# Antibody substitutions against a bacterial 4Fe-4S ferredoxin

The target was a bacterial 4Fe-4S ferredoxin, a type of iron-sulfur protein that carries electrons.

Target sequence: MAKPILKAHKIRSDWCKGCGICVEFCPKKVLELDEFERAVAARLPDCICCRLCELRCPDLAIEVECK

Starting antibody Fv: VH: EVQLVESGGGLMRPGGSLKLSCAASGFTFSSFWMSWVRQTPEKRLEWVAYITKFGYVTYYADTEKGRFTISRDNAKNTLYLQLSSLKIEDTAMYYCVRLMNGRDKRSYWGQGTSVTVSS VL: DIKMTQSPSSMYASLGERVTFTCKASQDISDYLSWFQQRPGKSPKTLIYRASNLIDGVPSRFSGSGSGQDYSLTISSLEYEDMGVYFCLQSHEDPRTFGGGTKLELK

The site centred on the strands and loops from target Glu32 to Arg43, where acidic and basic side chains mix with the nonpolar Phe36, Val40 and Ala42. Numbering runs sequentially along each chain, without an antibody numbering scheme.

All structures and binding effects were computed, not measured. Each step was compared with the working design, the best one up to that point.

## Step 1: heavy-chain V57L + light-chain R96D

Heavy-chain Val57 rested against target Ala42, while light-chain Arg96 formed a salt bridge with target Glu35, close to Arg38. The variant was predicted to bind far worse and could not be placed reliably. Aspartate facing Glu35 would turn attraction into repulsion, a plausible cause.

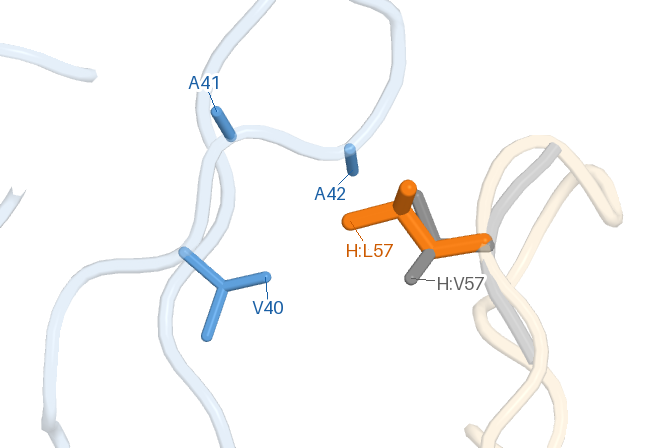
Heavy-chain V57L overlaid on the earlier pose near target Val40, Ala41 and Ala42, with the old side chain gray, the new one orange and the target blue. Dashes in these pictures mark polar contacts in a single prediction; the text follows the consensus of the predictions, so the two can differ.

## Step 2: heavy-chain L99F + K105L

Leu99 lay against target Glu35, and Lys105 grazed Glu35 and Glu37. Predicted binding was far worse, with no dependable pose. The rigid ring may have crowded the interface, or the acidic patch may have needed the lysine's charge.

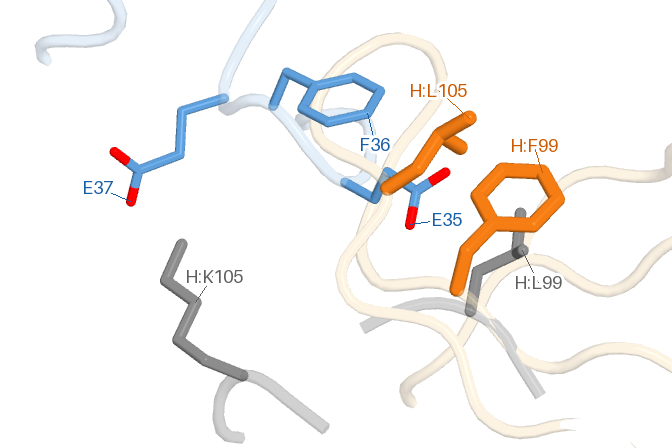
Heavy-chain L99F + K105L overlaid on the earlier pose beside target Glu35, Phe36 and Glu37.

## Step 3: heavy-chain W33Y + Y56F

Trp33 hydrogen-bonded to target Glu32 and covered Asp34 and Val40, while Tyr56 leaned on target Arg43. This pair was predicted to bind far worse, and its placement was uncertain. Tyrosine may have been too small to replace the indole, though the hydroxyl lost at position 56 could also have mattered.

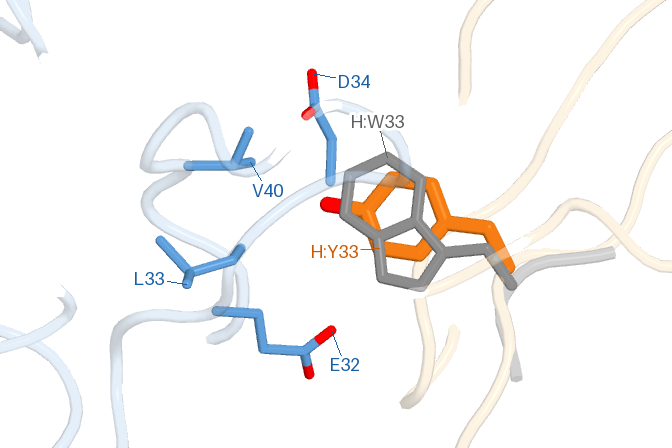
Heavy-chain W33Y overlaid on the earlier pose near target Glu32, Asp34 and Val40.

## Step 4: heavy-chain L99M + light-chain S91G

Heavy-chain Leu99 touched target Glu35. Light-chain Ser91 touched target Phe36 and hydrogen-bonded to Arg38 through its backbone. The variant was predicted to bind better and became the working design.

Met99 kept the Glu35 contact and Gly91 the backbone bond, but Gly91 and heavy-chain Met100 lacked the earlier contacts with Phe36. More flexible residues may have eased the fit, although the contacts alone did not explain the gain.

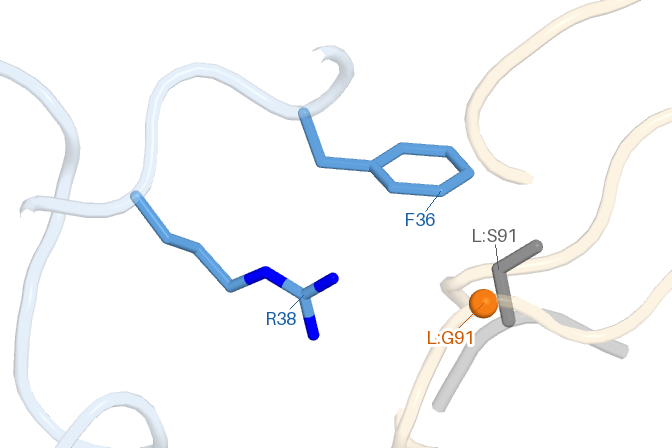
Light-chain S91G beside target Phe36 and Arg38.

## Step 5: heavy-chain W33S + light-chain Y32R

Heavy-chain Trp33 spanned target Glu32, Asp34 and Val40, and light-chain Tyr32 lay against target Phe36 and Arg38. The change was predicted to worsen binding.

The pose shifted, and Ser33 made no lasting contact. Arg32 kept the tyrosine's partners and added hydrogen bonds to the target backbone at Cys16, Phe36 and Glu37. These apparently could not offset losing the tryptophan's broad surface.

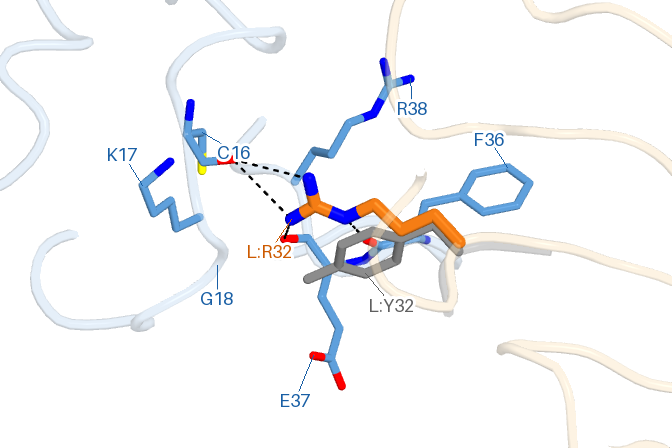
Light-chain Y32R near target Cys16, Phe36, Glu37 and Arg38, with the old binder overlaid on the new pose.

## Step 6: heavy-chain Y56V + V57L

Tyr56 contacted target Arg43, and Val57 contacted Ala42. Together the substitutions were predicted to bind better, and both were carried forward.

Val56 and Leu57 kept those partners, while heavy-chain Phe54 gained contact with target Lys29. Redistributing bulk may have let the loop settle more closely. The gain also suggested that Leu57 had not been the main problem in step 1.

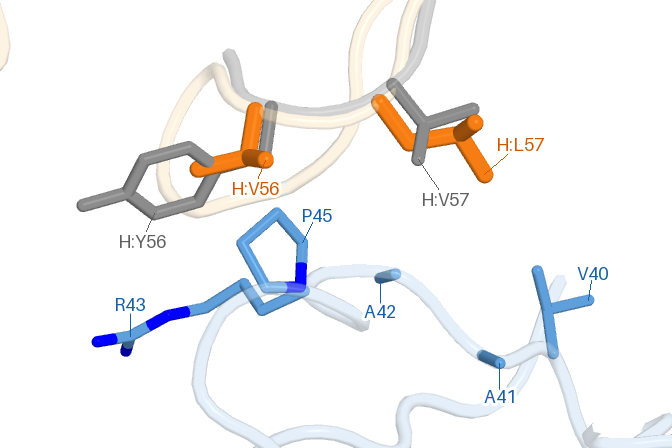
Heavy-chain Y56V + V57L beside target Ala42, Arg43 and Pro45.

## Step 7: heavy-chain T52S + G102N

Thr52 sat against target Ala42, and Gly102 brushed Glu37. The pair was predicted to bind worse. Ser52 only skimmed target Glu32 and Ala42, Asn102 added little, and heavy-chain Phe54 lost target Lys29. Removing threonine's methyl group may have loosened the loop's fit.

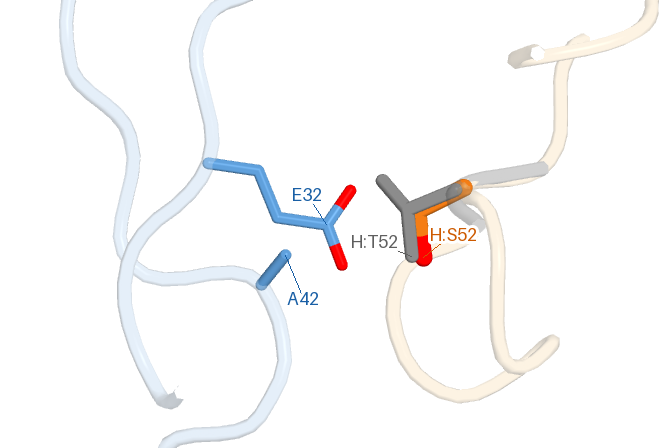
Heavy-chain T52S near target Glu32 and Ala42.

## Step 8: heavy-chain F54Y + L57I

Phe54 touched target Lys29 and Arg43, and Leu57 touched Ala42. Binding was predicted to be worse. Ile57 still reached Ala42, but Tyr54 retained only Arg43. Either the added hydroxyl or isoleucine's branch near the backbone could have moved the ring away from Lys29.

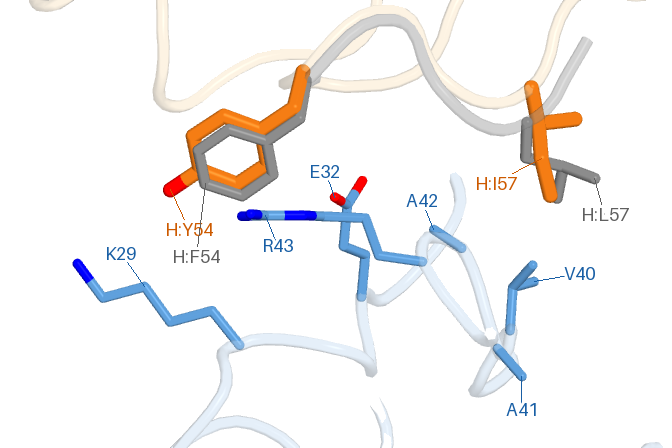
Heavy-chain F54Y + L57I near target Lys29, Ala42 and Arg43.

## Step 9: heavy-chain T52V + L57M

Thr52 and Leu57 both bordered target Ala42. The variant was predicted to bind worse. Val52 added contact with target Glu32, and Met57 added a backbone-to-backbone hydrogen bond with Ala42, so the contacts did not explain the decline. Losing threonine's hydroxyl, as a guess, may have carried a cost.

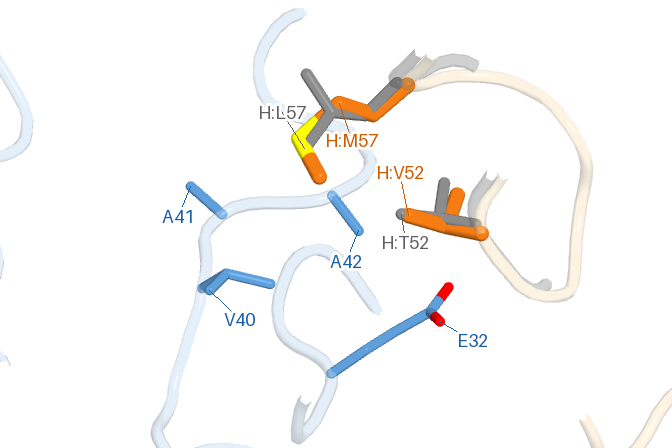
Heavy-chain T52V + L57M beside target Glu32 and Ala42.

## Step 10: heavy-chain L57V + light-chain G91S

Heavy-chain Leu57 met target Ala42, and the backbone of light-chain Gly91 bonded to target Arg38. Restoring the starting residues was predicted to make binding far worse, and no reliable pose emerged. At least one of Leu57 and Gly91 therefore seemed important alongside the other retained substitutions.

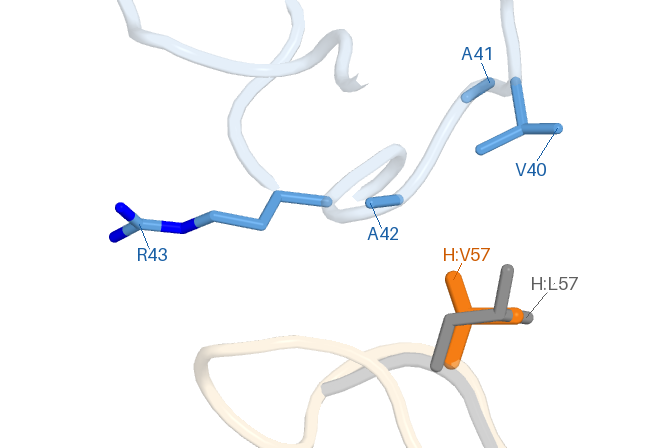
Heavy-chain L57V near target Val40, Ala42 and Arg43.

## Step 11: heavy-chain V56D + K105I

Val56 lay against target Arg43, and Lys105 by now formed a salt bridge with target Glu37. This combination was predicted to bind far worse.

Asp56 gained a salt bridge with Arg43, but Ile105 had no stable contact. The new ion pair apparently did not repay the lost one, or the cost of stripping water from aspartate.

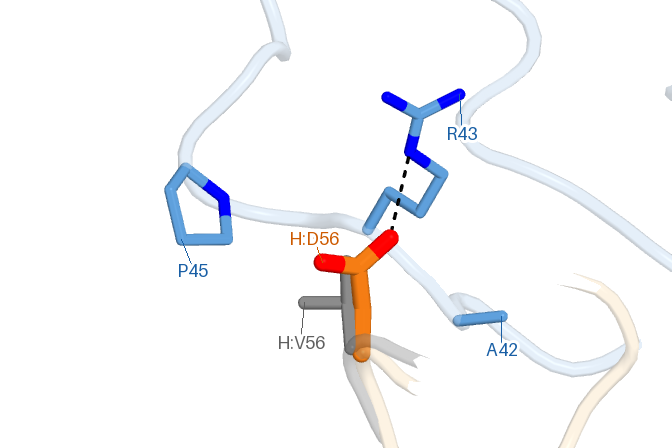
Heavy-chain V56D beside target Ala42, Arg43 and Pro45.

## Step 12: heavy-chain Y59R + light-chain S34E

Heavy-chain Tyr59 had no consistent target contact, and light-chain Ser34 only grazed target Phe36. The variant was predicted to bind better and replaced the working design.

Glu34 now lay against Phe36, while Arg59 made no lasting contact. The longer glutamate may have filled space beside the ring, although an indirect contribution from Arg59 could not be excluded.

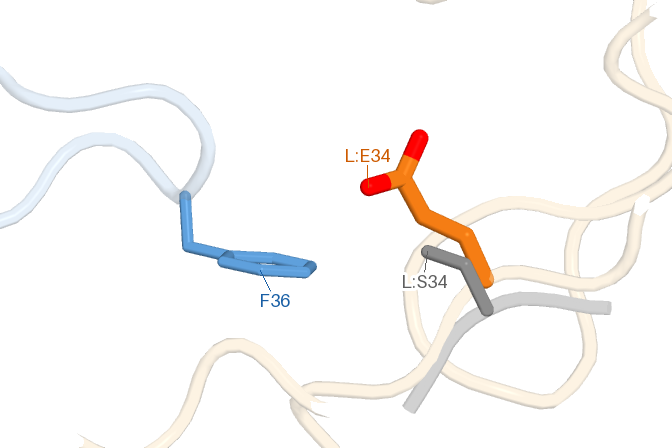
Light-chain S34E beside target Phe36.

## Step 13: heavy-chain V56Q + L57I

Val56 touched target Arg43, and Leu57 touched Ala42. Far worse binding was predicted. Both replacements kept those partners, but heavy-chain Phe54 lost target Lys29. Position 54 had also lost that contact in step 8, hinting that Ile57 altered how the loop sat.

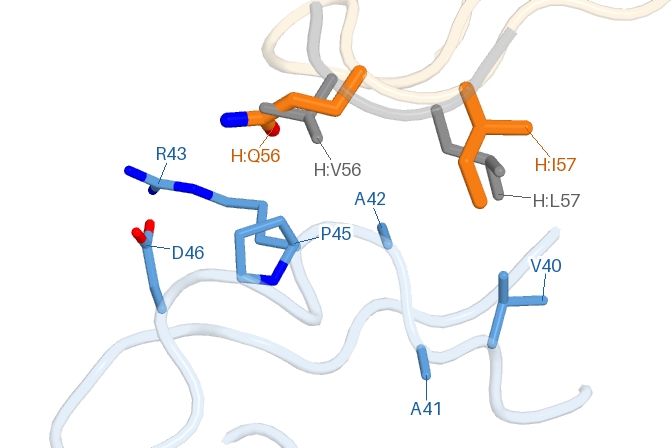
Heavy-chain V56Q + L57I near target Ala42, Arg43 and Pro45.

## Step 14: heavy-chain F54Y + light-chain R50K

Heavy-chain Phe54 contacted target Lys29 and Arg43, and light-chain Arg50 contacted target Phe36. The pair was predicted to bind about as well as the working design and was not kept. These conservative replacements preserved the same contacts, which pointed further toward Ile57 as the difficulty in step 8.

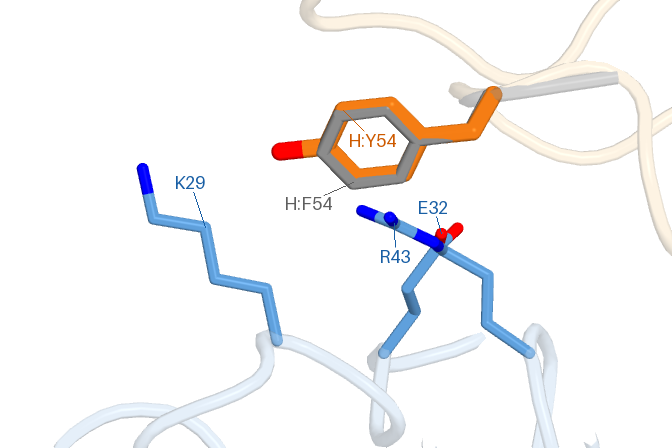
Heavy-chain F54Y near target Lys29, Glu32 and Arg43.

## Step 15: heavy-chain K53I + light-chain R96I

Heavy-chain Lys53 lay against target Glu32 and shared a backbone hydrogen bond with it. Light-chain Arg96 paired with target Glu35. The variant was predicted to bind far worse, with no trustworthy placement. Replacing positive charges with hydrocarbon probably left the glutamates poorly matched.

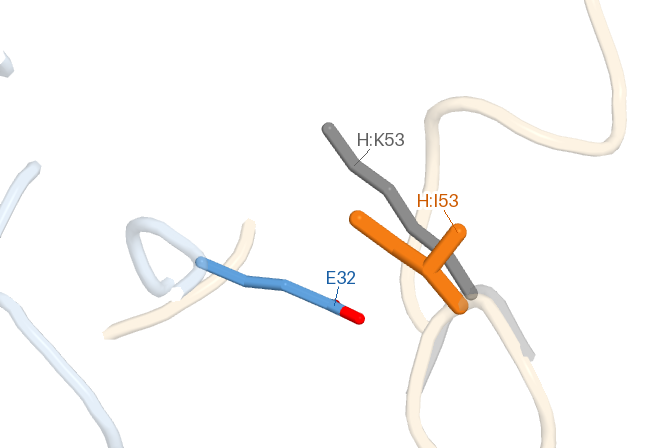
Heavy-chain K53I overlaid on the earlier pose beside target Glu32.

## Step 16: heavy-chain W33Y + light-chain H92E

Heavy-chain Trp33 bonded to target Glu32 and covered Leu33, Asp34 and Val40. Light-chain His92 bonded to target Arg38 through its backbone. Predicted binding became far worse.

The hydrogen bonds at both positions survived, but Tyr33 lost Leu33 and Val40. Heavy-chain Lys53 also lost its backbone bond to target Glu32, and Phe54 its contact with target Lys29. Tryptophan's nonpolar reach seemed to matter beyond its hydrogen bond, though Glu92 may have shared the blame.

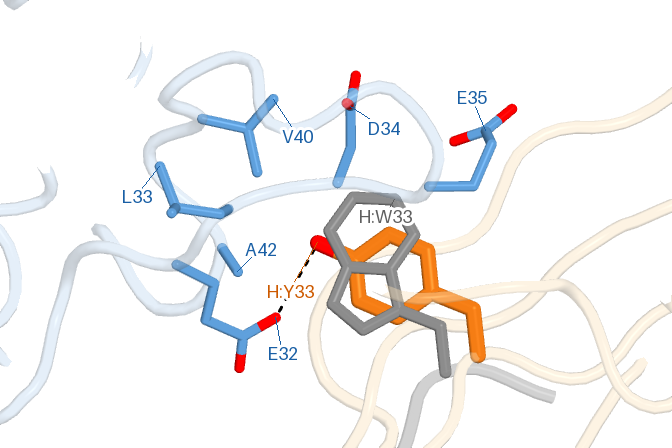
Heavy-chain W33Y near target Glu32, Leu33, Asp34 and Val40.

## Step 17: light-chain Y32H + G91R

Tyr32 rested against target Phe36 and Arg38, and Gly91 bonded to Arg38 through its backbone. The pair was predicted to bind far worse, and its pose remained unresolved. Arginine at position 91 probably brought excess bulk and positive charge close to target Arg38.

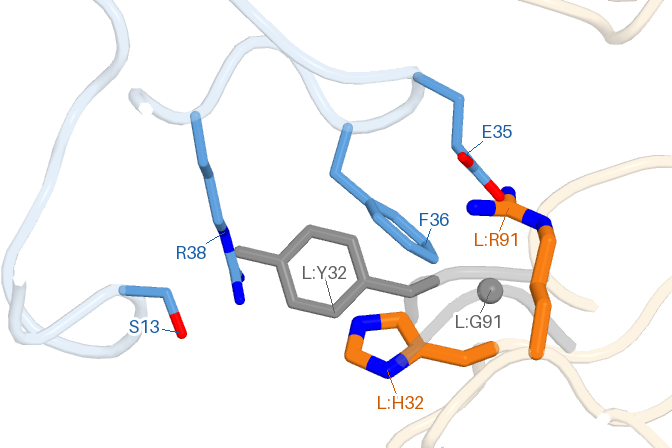
Light-chain Y32H + G91R overlaid on the earlier pose near target Glu35, Phe36 and Arg38.

## The final design

The best design came from step 12, carrying heavy-chain Y56V + V57L + Y59R + L99M and light-chain S34E + S91G. It was predicted to bind far better than the start, with a confidently modelled interface.

Final sequence: VH: EVQLVESGGGLMRPGGSLKLSCAASGFTFSSFWMSWVRQTPEKRLEWVAYITKFGVLTRYADTEKGRFTISRDNAKNTLYLQLSSLKIEDTAMYYCVRMMNGRDKRSYWGQGTSVTVSS VL: DIKMTQSPSSMYASLGERVTFTCKASQDISDYLEWFQQRPGKSPKTLIYRASNLIDGVPSRFSGSGSGQDYSLTISSLEYEDMGVYFCLQGHEDPRTFGGGTKLELK

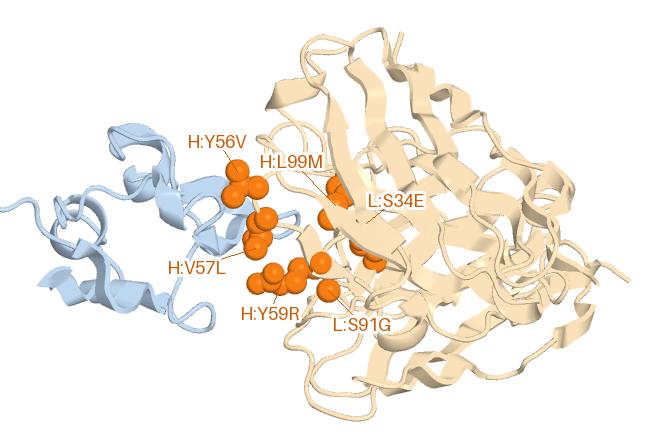
The final complex, with the target pale blue, the binder pale orange and side chains differing from the start as orange spheres.

## What this target wants from a binder

The predictions favored positive side chains facing the target's acidic stretch: heavy-chain Lys53 at Glu32, heavy-chain Lys105 at Glu37 and light-chain Arg96 at Glu35. They also favored the broad ring of heavy-chain Trp33 across target Glu32, Leu33, Asp34 and Val40.

Target Phe36 was best surrounded by light-chain Tyr32, Glu34 and Arg50 and heavy-chain Met100, with flexible heavy-chain Met99 against target Glu35. Target Arg38 was held by the backbone of light-chain Gly91 and His92, with glycine preferred at 91. At target Lys29, Ala42 and Arg43, the preferred heavy-chain set was Thr52, an aromatic residue at 54, compact Val56 and Leu57.

The predictions argued against shrinking heavy-chain Trp33, removing those positive charges, placing isoleucine at heavy-chain 57 or enlarging light-chain 91. Because substitutions came in pairs, these preferences remained inferences, and an added hydrogen bond or salt bridge did not guarantee better predicted binding.